The site on bacterial mannose-1-phosphate guanylyltransferase 1 posed a problem of mixed chemistry. Its strands presented aliphatic side chains next to exposed backbone groups, while acidic and basic residues lay close together on the strands and surrounding loops. A binder had to cover the nonpolar surface without leaving the neighboring polar groups cut off from water and unpaired.

The target sequence was: MGEREVEIRVEKPWGHERIWANTDRYVGKLLVIETGKRLSLQYHRIKDETILVLRGVLRLELEDDSGALVAHELGPGEHRRIPTGRRHRFSAIERAELVEVSTPELDDVVRIEDDFGREGTSNP

The starting design, a 67-residue minibinder with three helices, was: DDEEFRRLVEIVAPEVEEQIENFGKSPKYSDDEKKEFAERLEKEFEEVKNLKSEEALRLFLRLLRSN

Backbone model:
């Protein structure tokens, strides 16, 4: 029997995710975004998260207080909170590895635009 | 317990298929890239199923739905 938890990894159109902490109060994930790929433009209904870039260069589009989507470039060591309800999108300028810490709502995603045909997947 | 695991598999399997189908509709990616995505995701699903753990399978499902 191994001493470490089994790693759960999920392939994504843009790269992959691995989860390393999952409790009733918080989640910790690693996201690897391949060069030139991006996630959907999305927001969360409840989930509140902060990302920290470990490697590469991330372009973060994030809705500001006025409702405008503003782009930020984040390199290693840089971090940004993504409050609940704010539209955001991650794009890898250079293959990006980032840690996400968040509240426990893993599947709390509303997709607005998606390169991979996933927008509108939760249609009534 | 064994019944709950099987029920979870029946919930997760069509969602894996849906992810593959959705990526397959993208005009931005080659047939090879779509095939590679499907193969990797299916392999990950098989590996999670082989753990025989309801917790692992629930977590896989939640990550599948994430980002």
């Amino acid at each position: 029997m191994g001493e470490r938890e089994v790693e759960i990894r999920v392939e994504k159109p843009w790269g992959h995710e691995r989860i390393w902490a999952n409790t009733d109060r918080y989640v910790g994930k690693l996201l690897v975004i391949e060069t030139g790929k991006r996630l959907s433009l999305q927001y969360h209904r409840i989930k509140d998260e902060t990302i920290l870039v470990l490697r590469g260069v991330l372009r973060l589009e994030l809705e500001d207080d006025s409702g405008a989507l503003v782009a930020h470039e984040l390199g290693p060591g840089e971090h940004r909170r993504i409050p609940t309800g704010r539209r955001h999108r991650f794009s890898a300028i250079e293959r990006a590895e980032l840690v996400e810490v968040s509240t426990p709502e893993l599947d709390d995603v509303v997709r607005i635009e998606d390169d991979f045909g996933r927008e509108g997947t939760s249609n009534p | 317990d064994d019944e709950e695991f099987r029920r979870l598999v029946e919930i997760v399997a069509p969602e894996v298929e849906e992810q593959i189908e959705n990526f397959g509709k993208s005009p931005k990616y080659s047939d090879d890239e779509k095939k590679e995505f499907a193969e990797r995701l299916e392999k990950e699903f098989e590996e999670v199923k082989n753990l025989k753990s309801e917790e692992a399978l629930r977590l896989f499902l939640r990550l599948l739905r994430s980002n």

All structures, and all judgments of whether binding rose, fell or held, were computed rather than measured. Each mutant was made from the best design so far, the incumbent, and compared with it. Replacements always refer to the binder.

The first mutant combined Gln19Phe and Arg62Val. In helix 1, Gln19 had only grazed target Arg118; in helix 3, Arg62 had rested on target Leu106 and hydrogen-bonded to the backbone of Pro104. Predicted affinity fell. Phe19 reached target Lys12, Pro13, Arg118 and Pro124, but Val62 kept only the Leu106 contact, and binder Ser66 lost its hydrogen bond to that residue's backbone. The added nonpolar contact apparently did not repay the lost polar bonds.

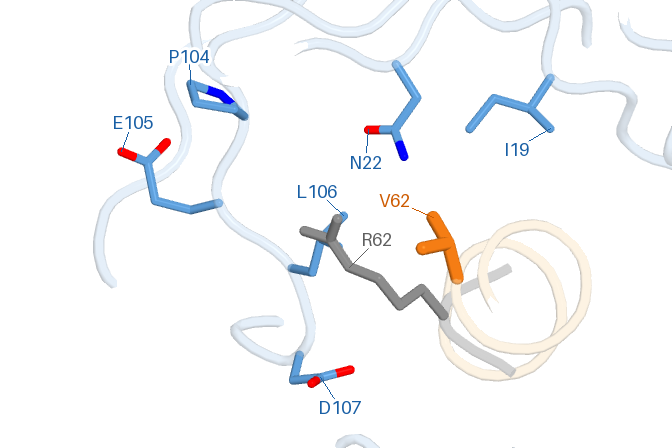
Arg62Val is shown with the old side chain in gray, the new one in orange, and target residues including Pro104, Leu106 and Asp107 in blue. These views use one predicted model apiece and draw its polar contacts as dashes; the description keeps to bonds found in a majority of the models.

Arg62His was paired with Lys28Ile, which removed a loop lysine that had formed a salt bridge with target Asp115 near the like-charged Arg38. Predicted binding was essentially unchanged, and the incumbent stayed. Ile28 made no lasting contact, whereas His62 still touched target Leu106 and hydrogen-bonded to Lys29. That bond and the relief of repulsion may have offset the losses.

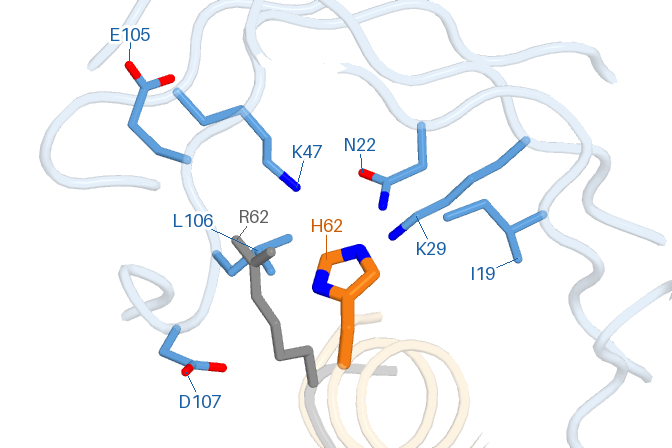
Arg62His is shown with target Lys29, Leu106 and Asp107.

Lys28Thr altered the same loop position and came with Leu63Arg. Leu63, in helix 3, had nestled among target Ile8, Val10, Ile19 and Lys29, with its backbone bonded to Lys12. The pair was predicted to impair binding severely. The mutant could not be placed reliably on the target, plausibly because a charged group had been forced into a largely aliphatic patch.

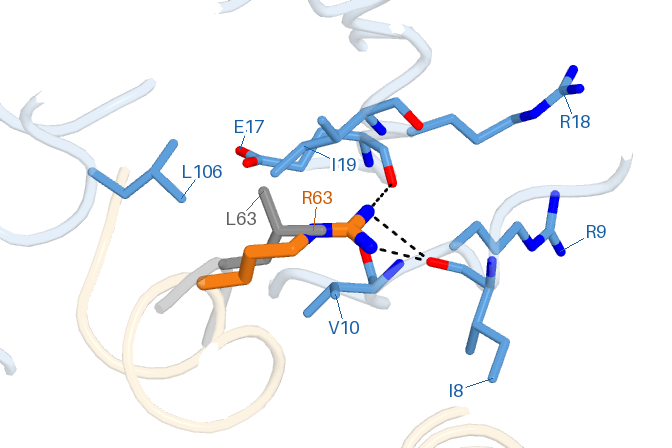
Leu63Arg is shown with target Ile8, Val10 and Ile19.

Lys28His and Arg62Gly were combined with Phe37Glu in helix 2, where the ring had lain across target Glu11, Lys12 and Pro13. This mutant was a far poorer predicted binder. Glu37 gave up that packing and faced the like charge of Glu11, His28 touched target Asp115 without a salt bridge, and Gly62 made little contact. Charge repulsion and a helix-weakening glycine could both have contributed.

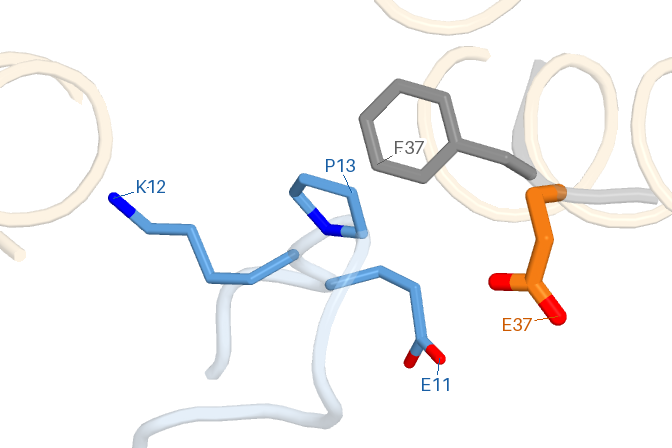
Phe37Glu is shown with target Glu11, Lys12 and Pro13.

Leu41His and Asn67Arg came next. Leu41, in helix 2, had merely brushed target Val10 and Glu11. The terminal Asn67 had touched target Leu39 and hydrogen-bonded to Glu17 and Gln42, while its backbone engaged Trp14, Arg111 and Arg118. Predicted affinity fell sharply. His41 remained peripheral. Arg67 formed salt bridges with target Glu49 and Glu100, but approached Lys29 and Lys47 and, of the original hydrogen bonds, kept only that to Arg111. The pocket seemed better suited to a small amide than to a long cation.

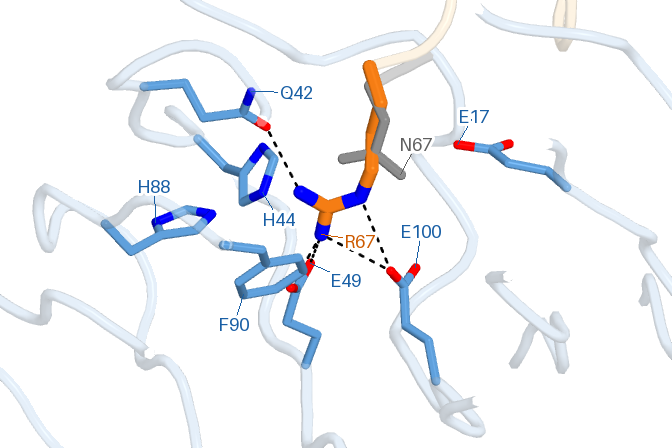
Asn67Arg is shown with target Glu17, Gln42, Glu49 and Glu100.

Leu41Arg revisited that peripheral position alongside Leu51Phe, at a helix 2 leucine that had contacted target Val6. The combination was computed to be unfavorable. Arg41 bonded to the backbone of target Glu11 and Phe51 still met Val6, but binder Arg40 now lay near target Arg9, and binder Phe23 lost contact with target Phe116. These indirect changes may have outweighed the new bond.

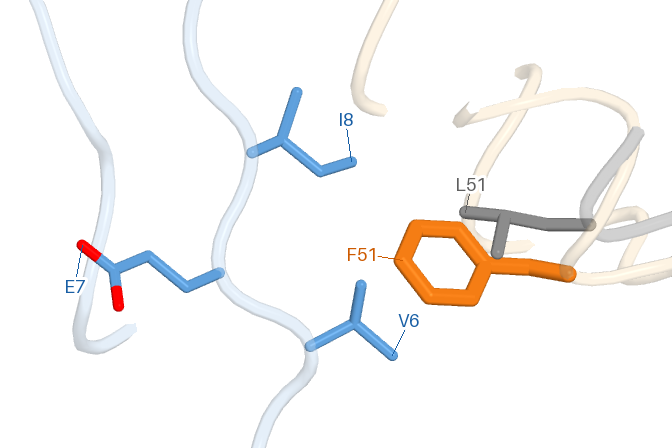
Leu51Phe is shown with target Val6, Glu7 and Ile8.

Phe23Pro, Tyr29Asp and Glu44Asn were introduced together. Phe23 in helix 1 had covered target Pro13 and Phe116, and Tyr29 in the following loop had touched target Lys37 and Phe116. Glu44 in helix 2 had paired with target Arg9, touched Val10 and bonded to the backbone of Glu11, close to that residue's negative charge. The set was predicted to impair binding greatly, and no dependable complex emerged. Proline probably disturbed the helix while aspartate removed nonpolar cover from Phe116, although the three effects could not be separated.

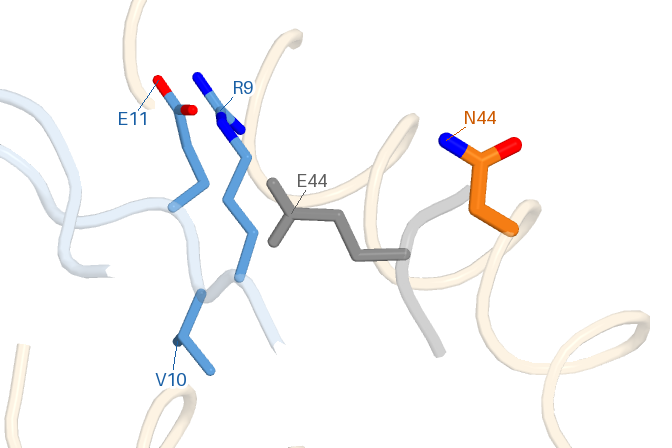
Glu44Asn is shown laid onto the incumbent's pose, with target Arg9, Val10 and Glu11.

Phe60Leu, Ser66Arg and Asn67Tyr altered helix 3 and the tail, including the terminal asparagine. Phe60 had lain against target Ile8 and Val10, and Ser66 had hydrogen-bonded to target Lys12, Lys29 and Leu106. Predicted affinity fell steeply, and the binding geometry was left uncertain. Two bulky side chains may have been too large for the polar recess that held the tail.

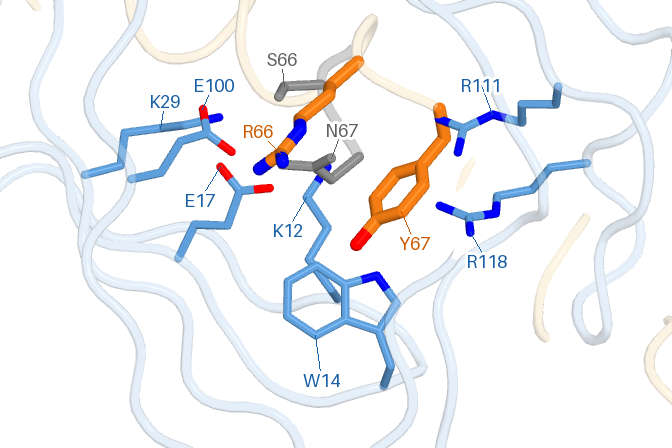
Asn67Tyr and Ser66Arg are shown laid onto the incumbent's pose, with target Lys12, Trp14, Glu17, Lys29 and Arg111.

Leu51Ile and Leu59Thr exchanged two leucines for β-branched residues. Leu51 had touched target Val6, and Leu59 in helix 3 had touched target Ile8, Ile19 and Asn22. The pair was predicted to improve binding, and this mutant became the incumbent. Ile51 preserved the Val6 contact, while Thr59 retained both isoleucine contacts and hydrogen-bonded to target Asn22. With a methyl and a hydroxyl, threonine plausibly suited this border between nonpolar and polar surface, although neither replacement was tested alone.

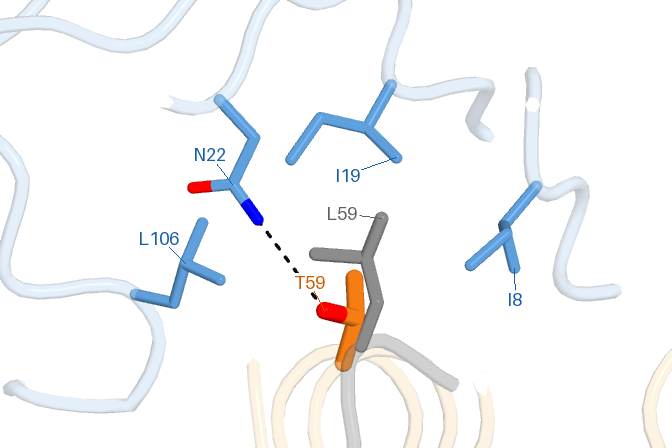
Leu59Thr is shown with target Ile8, Ile19 and Asn22.

On that background came Phe37Trp, Arg62Gln and Arg65Met. Phe37 had covered target Glu11 through Pro13, and Arg62 had touched target Leu106 and Asp107. Arg65 in helix 3, initially salt-bridged to Asp107, had shifted to target Asn123 and the backbone of Pro124. The set was computed to be highly unfavorable. Trp37 bonded to the backbone of target Lys12, Gln62 kept only Leu106, and Met65 made just a backbone bond to target Arg111, a partner that binder Ser66 lost. Removing two arginines near acidic Asp107 may have unsettled the tail.

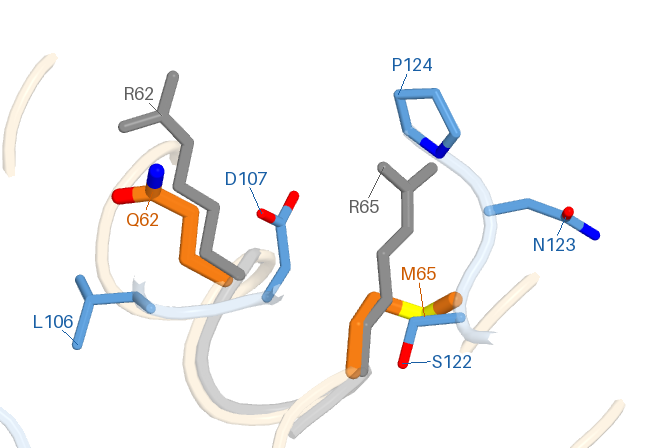
Arg65Met and Arg62Gln are shown with target Leu106, Asp107, Asn123 and Pro124.

Arg65Leu removed the same arginine and was joined by Ser66Gln. In the incumbent, Ser66 had bonded to target Lys12, Lys29, Arg111 and the backbone of Leu106. The result was a much poorer predicted binder. Gln66 kept the two lysine bonds and touched target Val109 but lost the Leu106 bond, and the Arg111 bond passed to the backbone of Leu65. Serine's short reach probably fitted this network better.

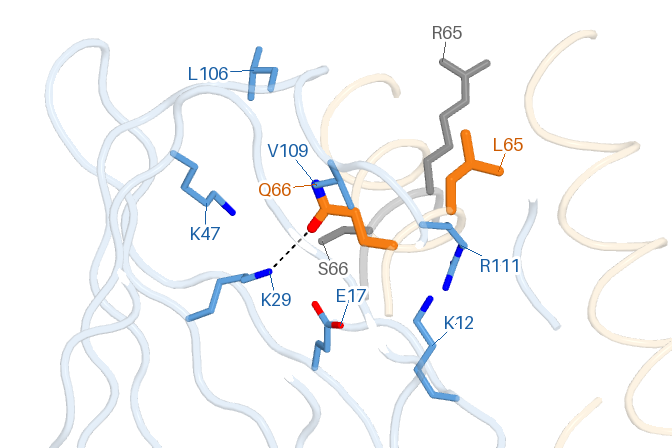
Ser66Gln and Arg65Leu are shown with target Lys12, Lys29, Leu106, Val109 and Arg111.

Phe60Tyr, Arg62Trp and Arg65Glu changed three helix 3 residues, which had faced target Ile8 and Val10, Leu106 and Asp107, and Asn123 and Pro124, respectively. Predicted affinity fell markedly. Tyr60 kept both partners and Trp62 kept Leu106, but Glu65 brought a carboxylate near target Asp107. Repulsion there was a likely contributor.

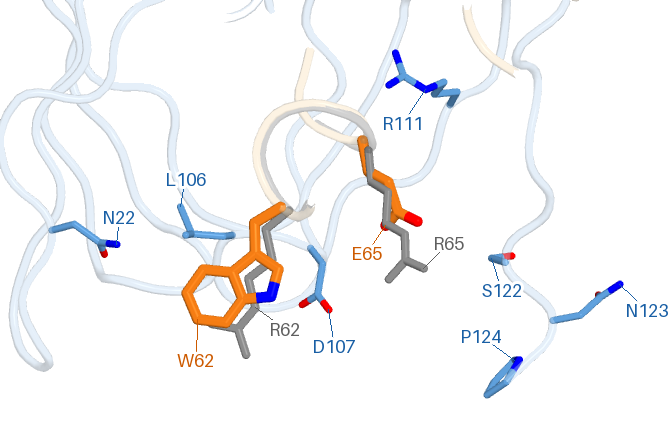
Arg65Glu and Arg62Trp are shown with target Leu106, Asp107, Arg111 and Asn123.

Arg62Glu and Arg65Met replaced the same two arginines, now with Leu63Phe at the contact with target Ile8, Val10 and Ile19. These replacements were predicted to impair binding strongly. No trustworthy arrangement of the complex was obtained, so crowding by the ring and an unsuitable charge near target Asp107 remained conjectures.

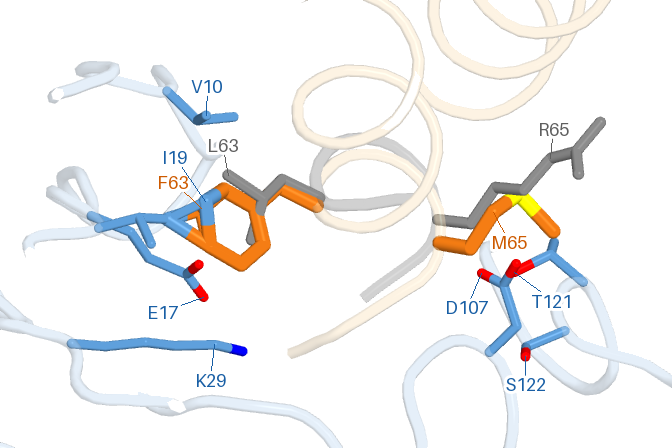
Leu63Phe and Arg65Met are shown with target Val10, Ile19, Lys29 and Asp107.

Ser26Asn was combined with Glu44Asn. Ser26, in helix 1, had no persistent contact in the incumbent, and Glu44 had remained between the opposite charges of target Arg9 and Glu11. Predicted affinity rose, and both replacements were carried forward. Asn26 bonded to the backbone of target Asp115. Asn44 gave up the salt bridge but bonded to the backbones of both Arg9 and Glu11, suggesting that a neutral amide could satisfy the strand without repelling Glu11. Its earlier poor showing therefore probably reflected the accompanying replacements.

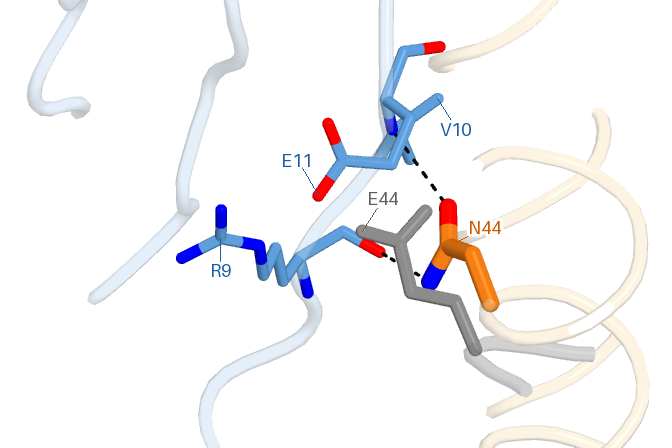
Glu44Asn is shown with target Arg9, Val10 and Glu11.

Pro27Ser and Ala56Asp affected a loop proline with no stable target contact and a helix 3 alanine that had scarcely reached target Ile8. This mutant was a poorer predicted binder. Ser27 found no partner, Asp56 pressed against Ile8, and binder Asn26 lost its bond to target Asp115. Placing a carboxylate against an aliphatic side chain likely carried a desolvation cost.

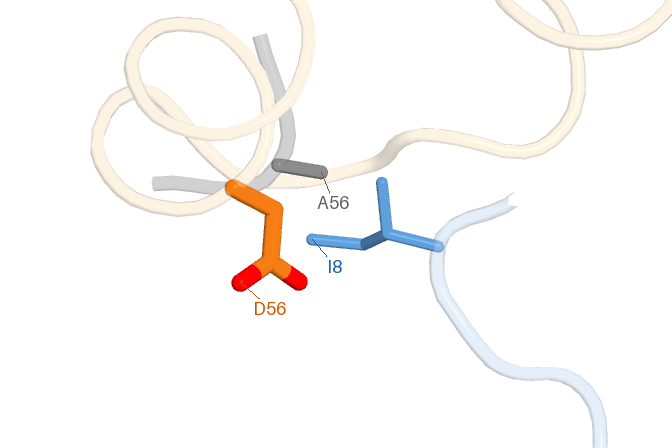
Ala56Asp is shown with target Ile8.

Pro27Ser then reappeared with Phe23Val and Tyr29Leu. Both aromatic residues had contacted target Phe116, and Phe23 had also covered Pro13. The combination was computed to be favorable and became the incumbent. Val23 kept the Pro13 contact, Ser27 now met Phe116, and Leu29 touched both Phe116 and target Lys37, which gained a salt bridge from binder Glu33. Smaller nonpolar side chains may have let this segment settle more closely, though no single replacement could be credited.

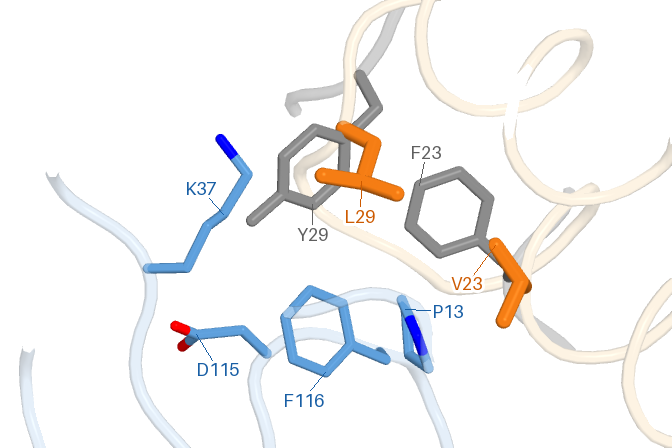
Tyr29Leu and Phe23Val are shown with target Pro13, Lys37, Asp115 and Phe116.

Thr59Ile was paired with Arg65Gly. By this stage Thr59 touched only target Ile8, and Arg65 made only glancing contacts with target residues including Asp107 and Ser122. Predicted affinity fell substantially. Ile59 added contact with target Ile19 and the Gly65 backbone bonded to Arg111, while binder Val23 lost target Pro13, and binder Ser27 and Leu29 lost Phe116. The local contacts did not explain so large a fall; glycine may have loosened the end of helix 3.

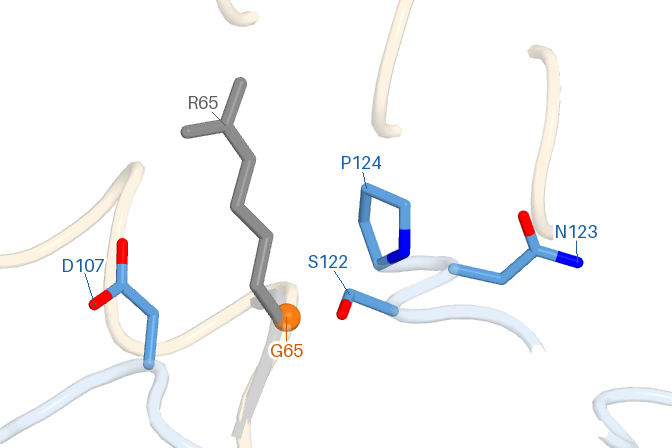
Arg65Gly is shown with target Asp107, Ser122, Asn123 and Pro124.

The best design overall carried Phe23Val, Ser26Asn, Pro27Ser, Tyr29Leu, Glu44Asn, Leu51Ile and Leu59Thr. It was a far better predicted binder than the starting design, and its interface was modelled with confidence.

Its sequence was: DDEEFRRLVEIVAPEVEEQIENVGKNSKLSDDEKKEFAERLEKNFEEVKNIKSEEALRTFLRLLRSN

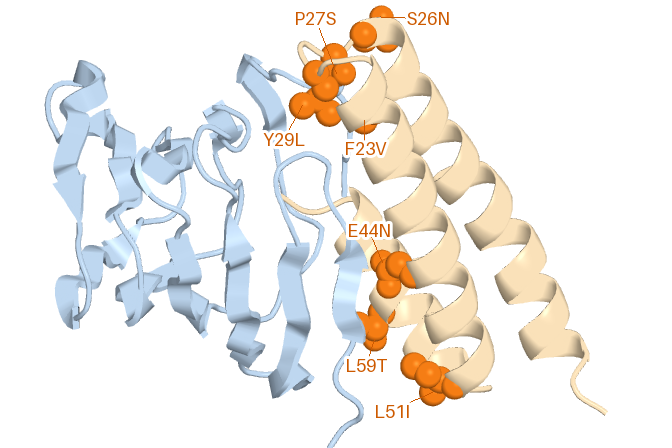
The whole final complex is shown with the target in pale blue, the binder in pale orange, and side chains that differ from the start as orange spheres.

Taken together, the predictions favored a binder that covered the target's aliphatic strand surface (Val6, Ile8, Val10 and Ile19) with Ile51, Phe60, Leu63 and Leu64, with threonine at border position 59. Along target Arg9 to Pro13, they favored an aromatic ring at binder position 37, an arginine at 40 to pair with Glu11, and a neutral amide at 44 to bond with the backbone. Around target Pro13 and Phe116, the preferred design had aliphatic residues at 23 and 29 and small polar ones at 26 and 27, supported by salt bridges from binder Lys28 and Glu33 to target Asp115 and Lys37. In the tail, the predictions favored the short hydrogen-bonding side chains of Ser66 and Asn67. They also favored keeping Arg65 despite its sparse final contacts, since every mutant lacking it was a far poorer predicted binder.

The predictions disfavored charge against the aliphatic patch, acidic residues near target Glu11 or Asp107, added bulk at binder positions 63, 66 and 67, and proline or glycine within the helices. Because every mutant carried several replacements, each of these preferences was inferred from combinations.